# Mutations at the interface of a minibinder with acyl-CoA thioesterase

A lysine on a strand of the target, acyl-CoA thioesterase, offers a binder several kinds of contact at once: a positive charge, a long hydrocarbon stem and an accessible backbone. A 93-residue minibinder is modelled against this site. All structures and changes in binding described here are computed, and none is confirmed by measurement.

Target sequence: MKTSDLKKKSFKLRVYYYDTDKMGVVYHSNYLKWMEMARTEYFRDVFPYKNMEDMGFILPVKTLNIEYINSAKYDEEIEVSVKIEEINNIKIRFSYEMYNSDGVLKAKAETVNVFVDENGKLKRISNELLEELIK

Starting binder sequence: DDKNRFTISIDAEALDEDFVDPDNPEEEIVKITIKKPDKKPKKYEIKIAPDQIMPVILGTALVIKYDPKTDTAKFYYDDNGKLTELKAKKLPN

In silico complex, binder last:
């Protein structure tokens, strides 16, 4: 299901020295960590990941696509935006944008996350839960 | 600009199946594609040990170090900050 009305959320972070190589350029893997933070924060006031885990399921990444456009660097402030592009009983497709404080686009990305139970088995969530995730 | 832009795509094949057998886990293949503008994609397969599968797909324990200037990539497993290089099989175009 595609829902153009679902809210976009964002958060800001600062690039610290430990995020970068010796030239002050952010390691590409750190963008993935920022995306995970964004997914966690997206649901914090809707249905926190902790509540999902307590119900016995988790939301791993099945596919990821990220375009690195401009290098993020030491001491930049990065705004990470995330929204749901598509959701159904088995998967969520997220999109992300990452800008610095000057409005320079650093990266664009998309993930498809799937619901799995505590044993790693794919799970179909209830329609009731689906409705909660899209409110 | 375009010379420094690139795309990374990751696909965790274990999550293509309807069922994973937790009593008899197998190694998983993660497929990675790196694409620069105006170049053919470079494709890799990485074998993930059974005990690494869930950390890789849940917490992005897969660390990719890609140098766009040389178009070279190395892949690591991040075990709480300790990086261990993963063997990658480069696939033909």
């Amino acid at each position: 299901m595609k829902t153009s009305d679902l809210k976009k959320k964002s958060f800001k972070l600062r690039v610290y020295y430990y995020d970068t190589d010796k030239m002050g350029v952010v390691y590409h893997s750190n963008y993935l960590k920022w995306m995970e933070m964004a997914r966690t924060e997206y649901f914090r006031d809707v249905f926190p990941y902790k509540n999902m885990e307590d119900m016995g399921f988790i939301l791993p990444v099945k596919t990821l696509n990220i375009e690195y456009i401009n290098s993020a660097k030491y001491d930049e402030e990065i705004e990470v935006s995330v929204k749901i592009e598509e959701i159904n009983n088995i998967k969520i497709r997220f999109s992300y944008e990452m800008y610095n404080s000057d409005g320079v686009l650093k990266a664009k990305a998309e993930t498809v996350n799937v619901f799995v139970d505590e044993n790693g088995k794919l799970k179909r969530i209830s329609n009731e839960l689906l409705e909660e995730l899209i409110k | 600009d375009d010379k420094n832009r690139f795309t990374i795509s990751i696909d965790a094949e274990a999550l293509d199946e309807d069922f994973v057998d937790p009593d008899n886990p197998e190694e998983e293949i993660v497929k990675i594609t790196i694409k620069k503008p105006d170049k053919k994609p470079k494709k890799y397969e990485i074998k993930i040990a059974p005990d690494q599968i869930m950390p890789v797909i849940l917490g992005t324990a897969l660390v990719i170090k890609y140098d766009p200037k040389t178009d070279t990539a190395k892949f690591y497993y991040d075990d709480n900050g300790k990086l261990t290089e993963l063997k990658a099989k480069k696939l033909p175009n």

The binder's first strand pairs with the target's backbone from that lysine, Lys62, to Tyr68. Binder Asp11 and Asp16 form salt bridges with target Lys62, as binder Arg5 does with target Glu67. Each round mutates the best design so far, called the reference, and is compared with it.

## Around target Val61 and Lys62

In round 1, the binder with glutamine in place of Ile57 is predicted to engage the target about as strongly as the reference does. This loop position keeps its backbone hydrogen bond with target Val61 but stops resting on Pro60, and binder Val63 loses contact with target Ser29. The isoleucine's nonpolar contact appears dispensable, and the reference stays.

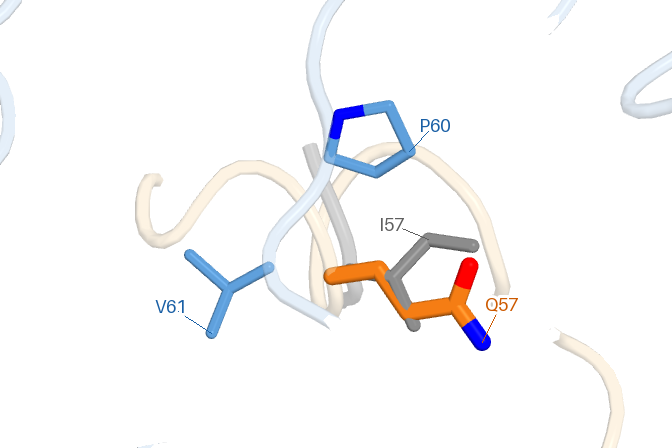
Glutamine in place of binder Ile57 beside target Pro60 and Val61, with the old side chain gray, the new one orange and target residues blue. Each close-up shows one of several predicted models, with close polar atoms joined by dashes; a bond that most other predictions lack is treated as absent in the text.

Round 2 puts tyrosine in place of Ala12, in the binder's first strand, and predicted binding is improved. Alanine offers only backbone hydrogen bonds to target Lys62. Tyrosine keeps the backbone pairing and lays its ring against target Val61 and Lys62, probably burying surface that a methyl group cannot reach. This variant becomes the reference.

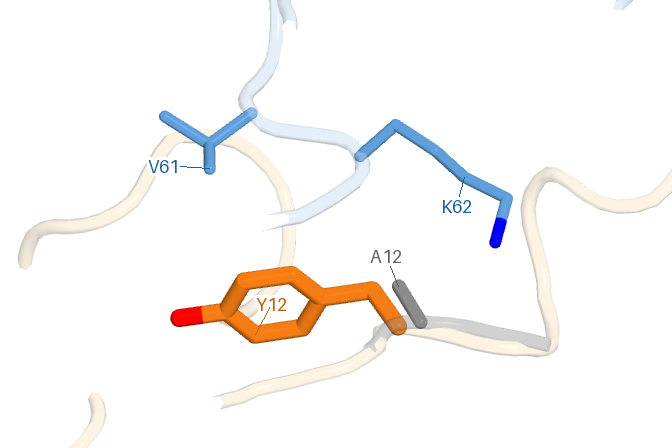
Tyrosine in place of binder Ala12, with target Val61 and Lys62.

Round 3 combines phenylalanine in place of Tyr12 with tyrosine in place of Leu86, and the computed verdict is essentially unchanged binding. Phenylalanine covers the same target residues, Val61 and Lys62, suggesting that the hydroxyl adds little. Loop position 86 makes no lasting target contact with either side chain. Neither mutation is kept.

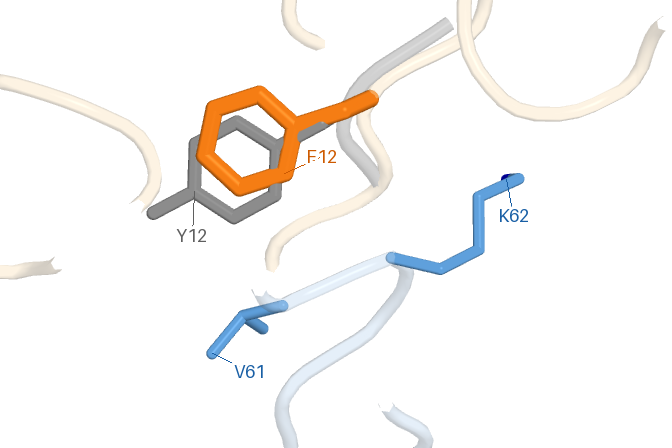
Phenylalanine in place of binder Tyr12, with target Val61 and Lys62.

## Around target His28 and Tyr68

Round 4 introduces proline in place of Ile57 and tyrosine in place of Ile64, which per the model probably enhance recognition of the target. Proline loses the backbone bond with target Val61 and only grazes Pro60. On the binder's fourth strand, Ile64 merely brushes target His28 and Ser29, whereas tyrosine lies against both, reaches Leu32 and Tyr68, and hydrogen-bonds to Tyr68. The larger, hydroxyl-bearing ring is the likelier source of the gain, although it is not tested alone. Both mutations are carried forward.

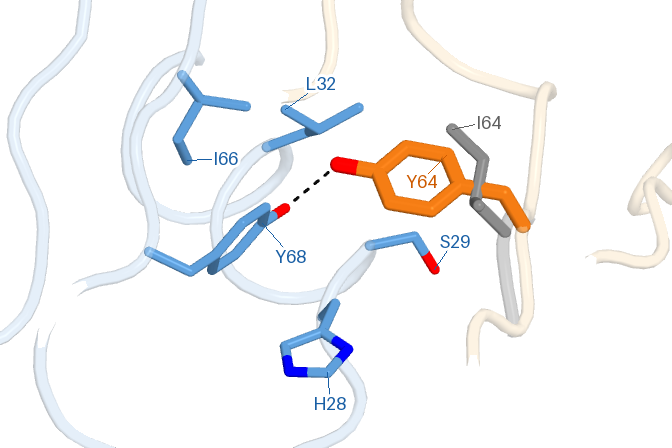
Tyrosine in place of binder Ile64, with target His28, Ser29, Leu32, Ile66 and Tyr68.

In round 5, with tyrosine in place of Phe6 and arginine in place of Asp78, the modelled bond with the target is weaker than in the reference. Tyr6 retains the first strand's contacts with target His28 and Tyr68 and adds a hydrogen bond to His28. Arg78, on the fifth strand, loses the aspartate's marginal contact with target Lys33. A positive charge near that lysine could be unfavorable, but the contacts do not clearly explain the decline. The reference stands.

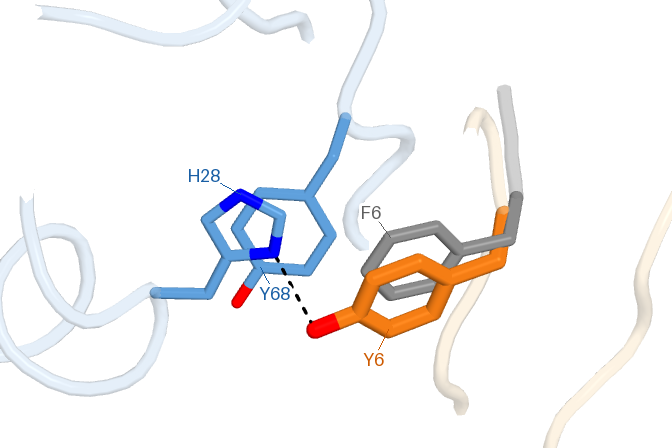
Tyrosine in place of binder Phe6, with target His28 and Tyr68.

For round 6, the calculations indicate that glutamate in place of Asn4, together with threonine in place of Phe6, disfavors complex formation. Glu4 gains hydrogen bonds to target Ser71, where the loop asparagine only skims Tyr68. Thr6 keeps the backbone pairing but no longer covers target His28 and Tyr68, and binder Tyr64 loses target Leu32. The new polar contacts apparently cannot offset the missing ring, and both mutations are dropped.

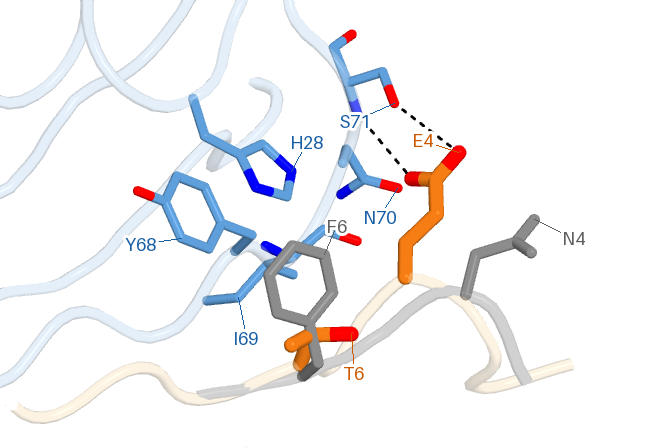
Threonine in place of binder Phe6 and glutamate in place of Asn4, with target His28, Tyr68 and Ser71.

The round 7 variant, with glutamate in place of Ser9 and threonine in place of Tyr64, is predicted to engage the target far less strongly than the reference does. No reliable bound arrangement emerges, so new contacts cannot be assigned. The mutations remove the first-strand serine that hydrogen-bonds to target Asn65 and the ring that spans target His28, Leu32 and Tyr68. Either loss could be responsible, and the variant is discarded.

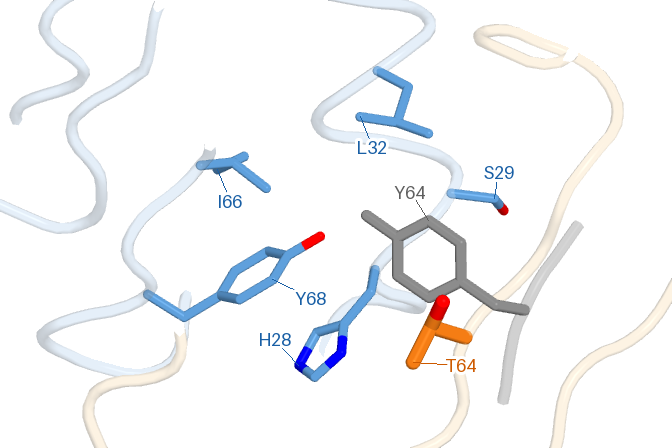
Threonine in place of binder Tyr64, with target His28, Ser29, Leu32, Ile66 and Tyr68.

Round 8 pairs aspartate in place of Phe6 with asparagine in place of Tyr66, and predicted binding is severely impaired. Again the model cannot place the binder with confidence. In the reference, Phe6 covers target His28 and Tyr68, while fourth-strand Tyr66 makes a backbone hydrogen bond to His28. Burying a carboxylate against those rings would plausibly be costly, but the two mutations are not separated. Neither is retained.

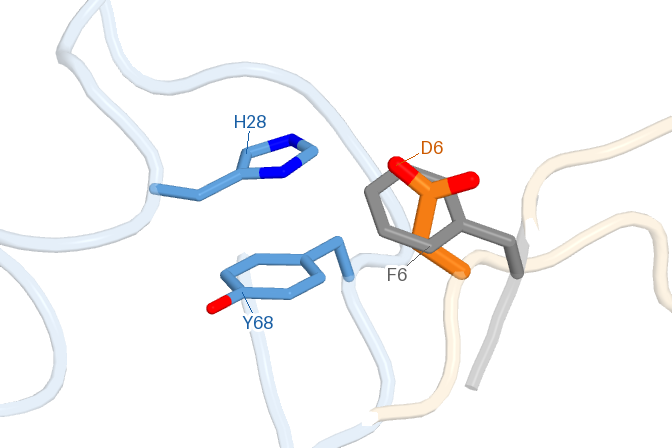
Aspartate in place of binder Phe6, with target His28 and Tyr68.

## The target's helices and the Pro60 loop

Round 9 brings asparagine in place of Tyr12 and tyrosine in place of Leu58, and the computed verdict is improved binding. Asn12 keeps the backbone pairing with target Lys62 but gives up the ring's contacts. In the binder's loop, Leu58 has no persistent target partner, whereas Tyr58 settles among target Glu36, Tyr49, Glu53, Ile58 and Leu59. It hydrogen-bonds to target Glu53 and the Tyr49 backbone, and its own backbone bonds to Arg39. A ring with a polar tip suits this mixed pocket and probably outweighs the loss at position 12. Both mutations enter the reference.

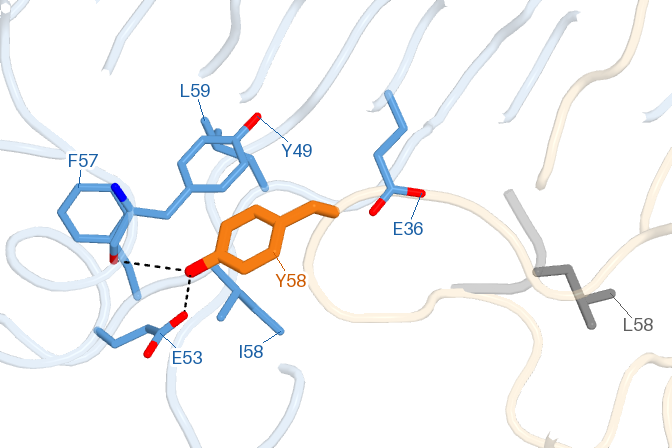
Tyrosine in place of binder Leu58, with target Glu36, Tyr49, Glu53, Ile58 and Leu59 and the old binder superposed on the new pose.

Round 10 tests phenylalanine in place of Leu15 and tyrosine in place of Val63, which per the model probably leave recognition about the same. Phe15, in a loop, extends the leucine's contacts with target Lys62 and Val114 to Pro60, Val116 and Leu122. Tyr63, on the fourth strand, firms up a faint contact with target Ser29, while binder Asp16 stops lying against target Lys62. The wider coverage brings no evident net benefit, and the reference stays.

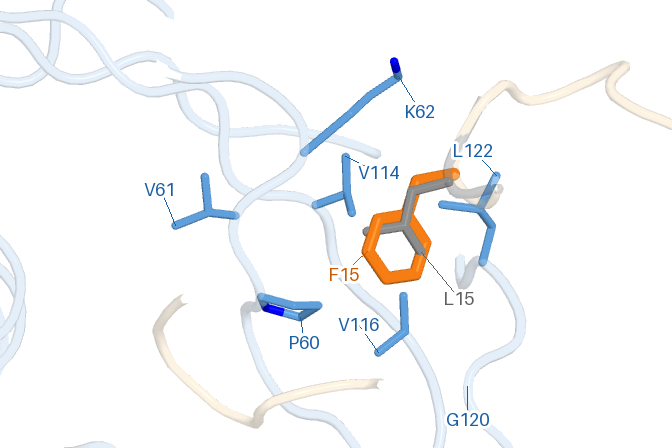
Phenylalanine in place of binder Leu15, with target Pro60, Lys62, Val114, Val116 and Leu122.

In round 11, with valine in place of Tyr58, the predicted bond with the target is weaker than in the reference. Valine just reaches target Glu36 and makes none of the tyrosine's hydrogen bonds. Binder Pro55, Pro57 and Gly59 also lose their contacts with target Pro60, Ile58 and Val61, respectively. This single mutation isolates the value of Tyr58, which appears to anchor the surrounding loop and is retained.

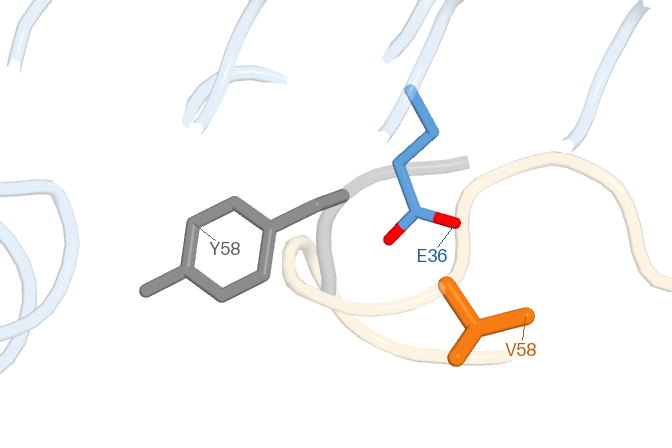
Valine in place of binder Tyr58, with target Glu36 and the old binder superposed on the new pose.

## Across the target's Ser29 and Pro60 regions

Round 12 combines valine in place of Ile8, alanine in place of Glu17 and arginine in place of Tyr64, and the calculations indicate that the set disfavors complex formation. Val8 preserves the strand's contacts with target Ile66 and Tyr68, and loop position 17 remains marginal. Arg64 lies against target Tyr27 and bonds to the His28 and Ser29 backbone, but abandons Leu32 and Tyr68. The binder loop around Tyr58 also sheds contacts. The lost ring is a plausible cause, and the set is dropped.

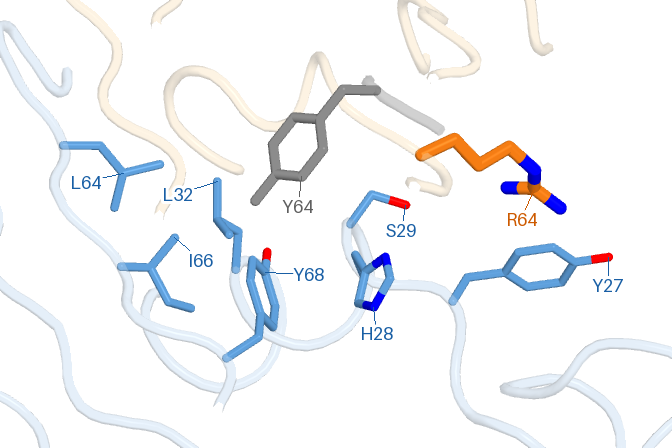
Arginine in place of binder Tyr64, with target Tyr27, His28, Ser29, Leu32 and Tyr68.

The round 13 variant, with leucine in place of Pro57 and arginine in place of Tyr66, is expected to engage the target less strongly than the reference does. In the reference, Pro57 now contacts target Ile58 and the Leu59 backbone. Leucine shifts to target Pro60 and Val61, and binder Tyr58 loses its bond to the target's Tyr49 backbone. Arg66 loses the bond to target His28. Either a displaced loop or that lost bond could explain the result, and the reference stands.

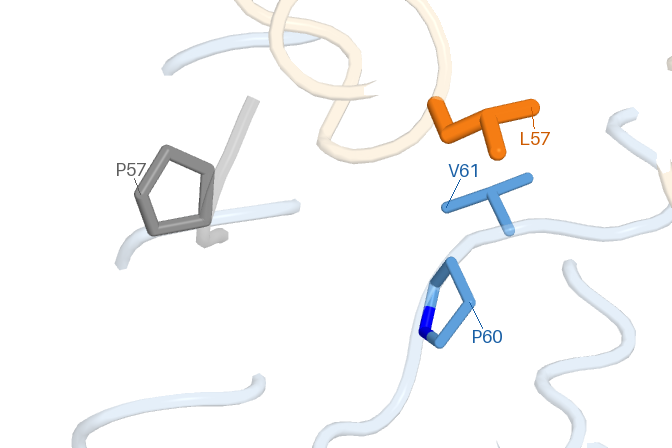
Leucine in place of binder Pro57, with target Pro60 and Val61 and the old binder superposed on the new pose.

Round 14 puts lysine in place of Tyr58 and phenylalanine in place of Tyr66, and modelled binding is greatly impaired. Phe66 keeps the backbone bond to target His28. Lys58 finds no stable partner, despite the pocket's glutamates, and binder Pro55 and Gly59 lose their target contacts. The vacated pocket is the likelier cause, and neither mutation is kept.

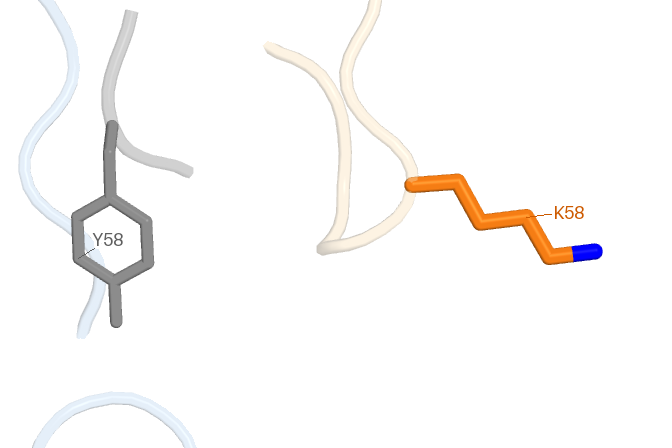
Lysine in place of binder Tyr58, with the old binder superposed on the new pose and no target residue close enough to draw.

Round 15 introduces arginine in place of Val56, tyrosine in place of Val63 and isoleucine in place of Pro68, and the computed verdict is improved binding. Tyr63 sits against target Ser29, which valine scarcely reaches. In the binder's loops, position 56 still only grazes target Pro60, and position 68 loses a faint contact with His28. These small changes do not account for the gain, especially as Tyr63 also appears in the neutral round 10. All three are carried forward.

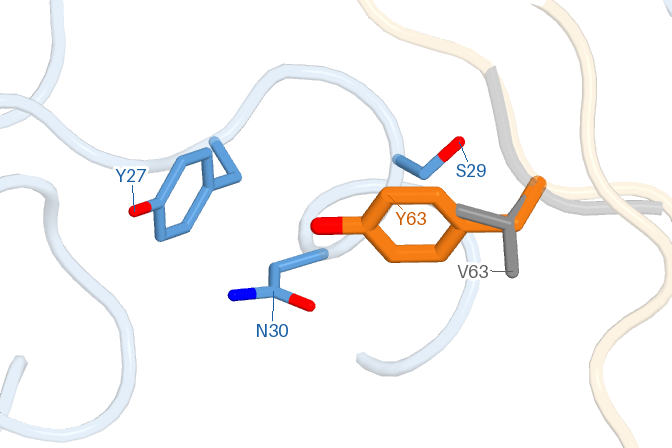
Tyrosine in place of binder Val63, with target Tyr27, Ser29 and Asn30.

Round 16 tests tyrosine in place of Glu17 and isoleucine in place of Tyr64, which per the model probably impair recognition. Tyr17 keeps the contact with target Ile90 and adds Leu122 and a hydrogen bond to the Lys123 backbone. Ile64 retains only a backbone bond to target Ser29, giving up His28, Leu32 and Tyr68. The peripheral gains seem not to repay that loss, and the reference stays.

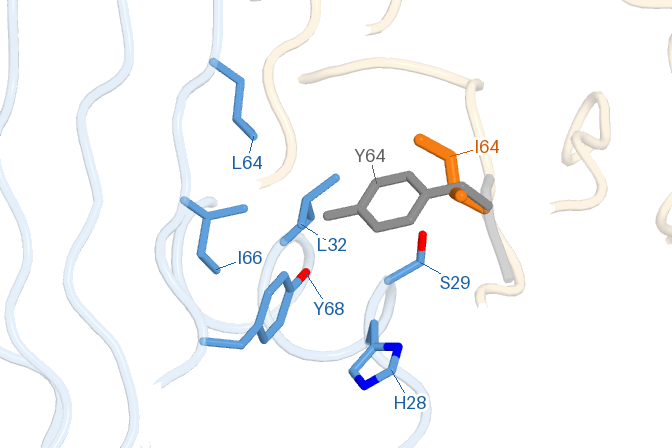
Isoleucine in place of binder Tyr64, with target His28, Ser29, Leu32 and Tyr68.

In round 17, with leucine in place of Tyr58, valine in place of Tyr63 and isoleucine in place of Tyr64, the predicted bond with the target is much weaker than in the reference. Val63 still contacts target Ser29, but Leu58 has no lasting partner and Ile64 only skims target His28 and Ser29. Binder Tyr66 also loses its bond to His28. Vacating both aromatic sites probably explains the large drop, and the variant is discarded.

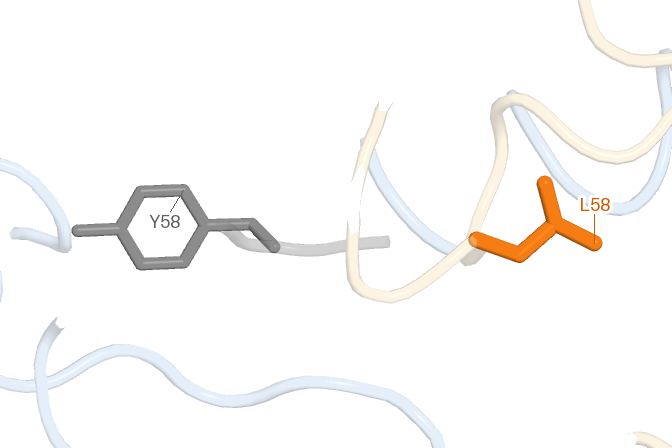
Leucine in place of binder Tyr58, with the old binder superposed on the new pose and no target residue close enough to draw.

## The whole interface

The best design is the round 15 variant, predicted to bind far better than the start, with a confidently modelled interface. Its new residues are Asn12, Arg56, Pro57, Tyr58, Tyr63, Tyr64 and Ile68.

Its sequence: DDKNRFTISIDNEALDEDFVDPDNPEEEIVKITIKKPDKKPKKYEIKIAPDQIMPRPYGTALYYKYDIKTDTAKFYYDDNGKLTELKAKKLPN

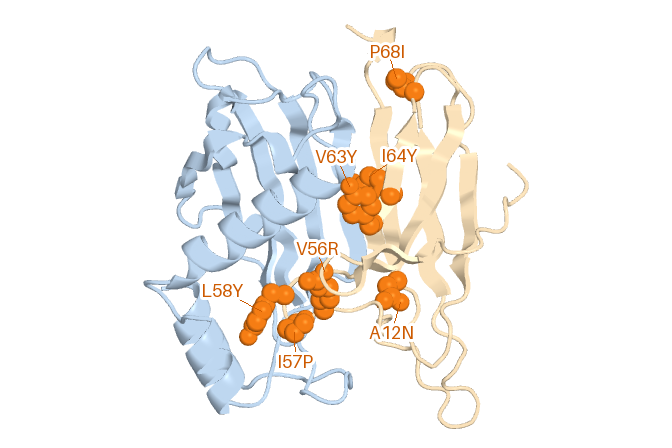
The final complex, with the target pale blue, the binder pale orange and side chains that differ from the start as orange spheres.

The predictions favor a binder strand paired with target Lys62 through Tyr68, supported by aromatic side chains. The best evidence is for tyrosine at binder position 58, filling the pocket around target Tyr49 and Glu53. Tyrosine at 64 and phenylalanine at 6 are also favored, both covering target His28 and Tyr68, although neither is tested alone. The salt bridges from binder Arg5, Asp11 and Asp16 persist in the best design but are never varied.

Binder position 12 benefits from a ring early on, yet the best design manages with asparagine and backbone bonds. Added bulk at 15 or 17 shows no net benefit in the combinations tried. The predictions argue against aliphatic or charged replacements at 58, and against giving up the ring at 6 or 64 for a smaller or charged side chain, even when new contacts form elsewhere.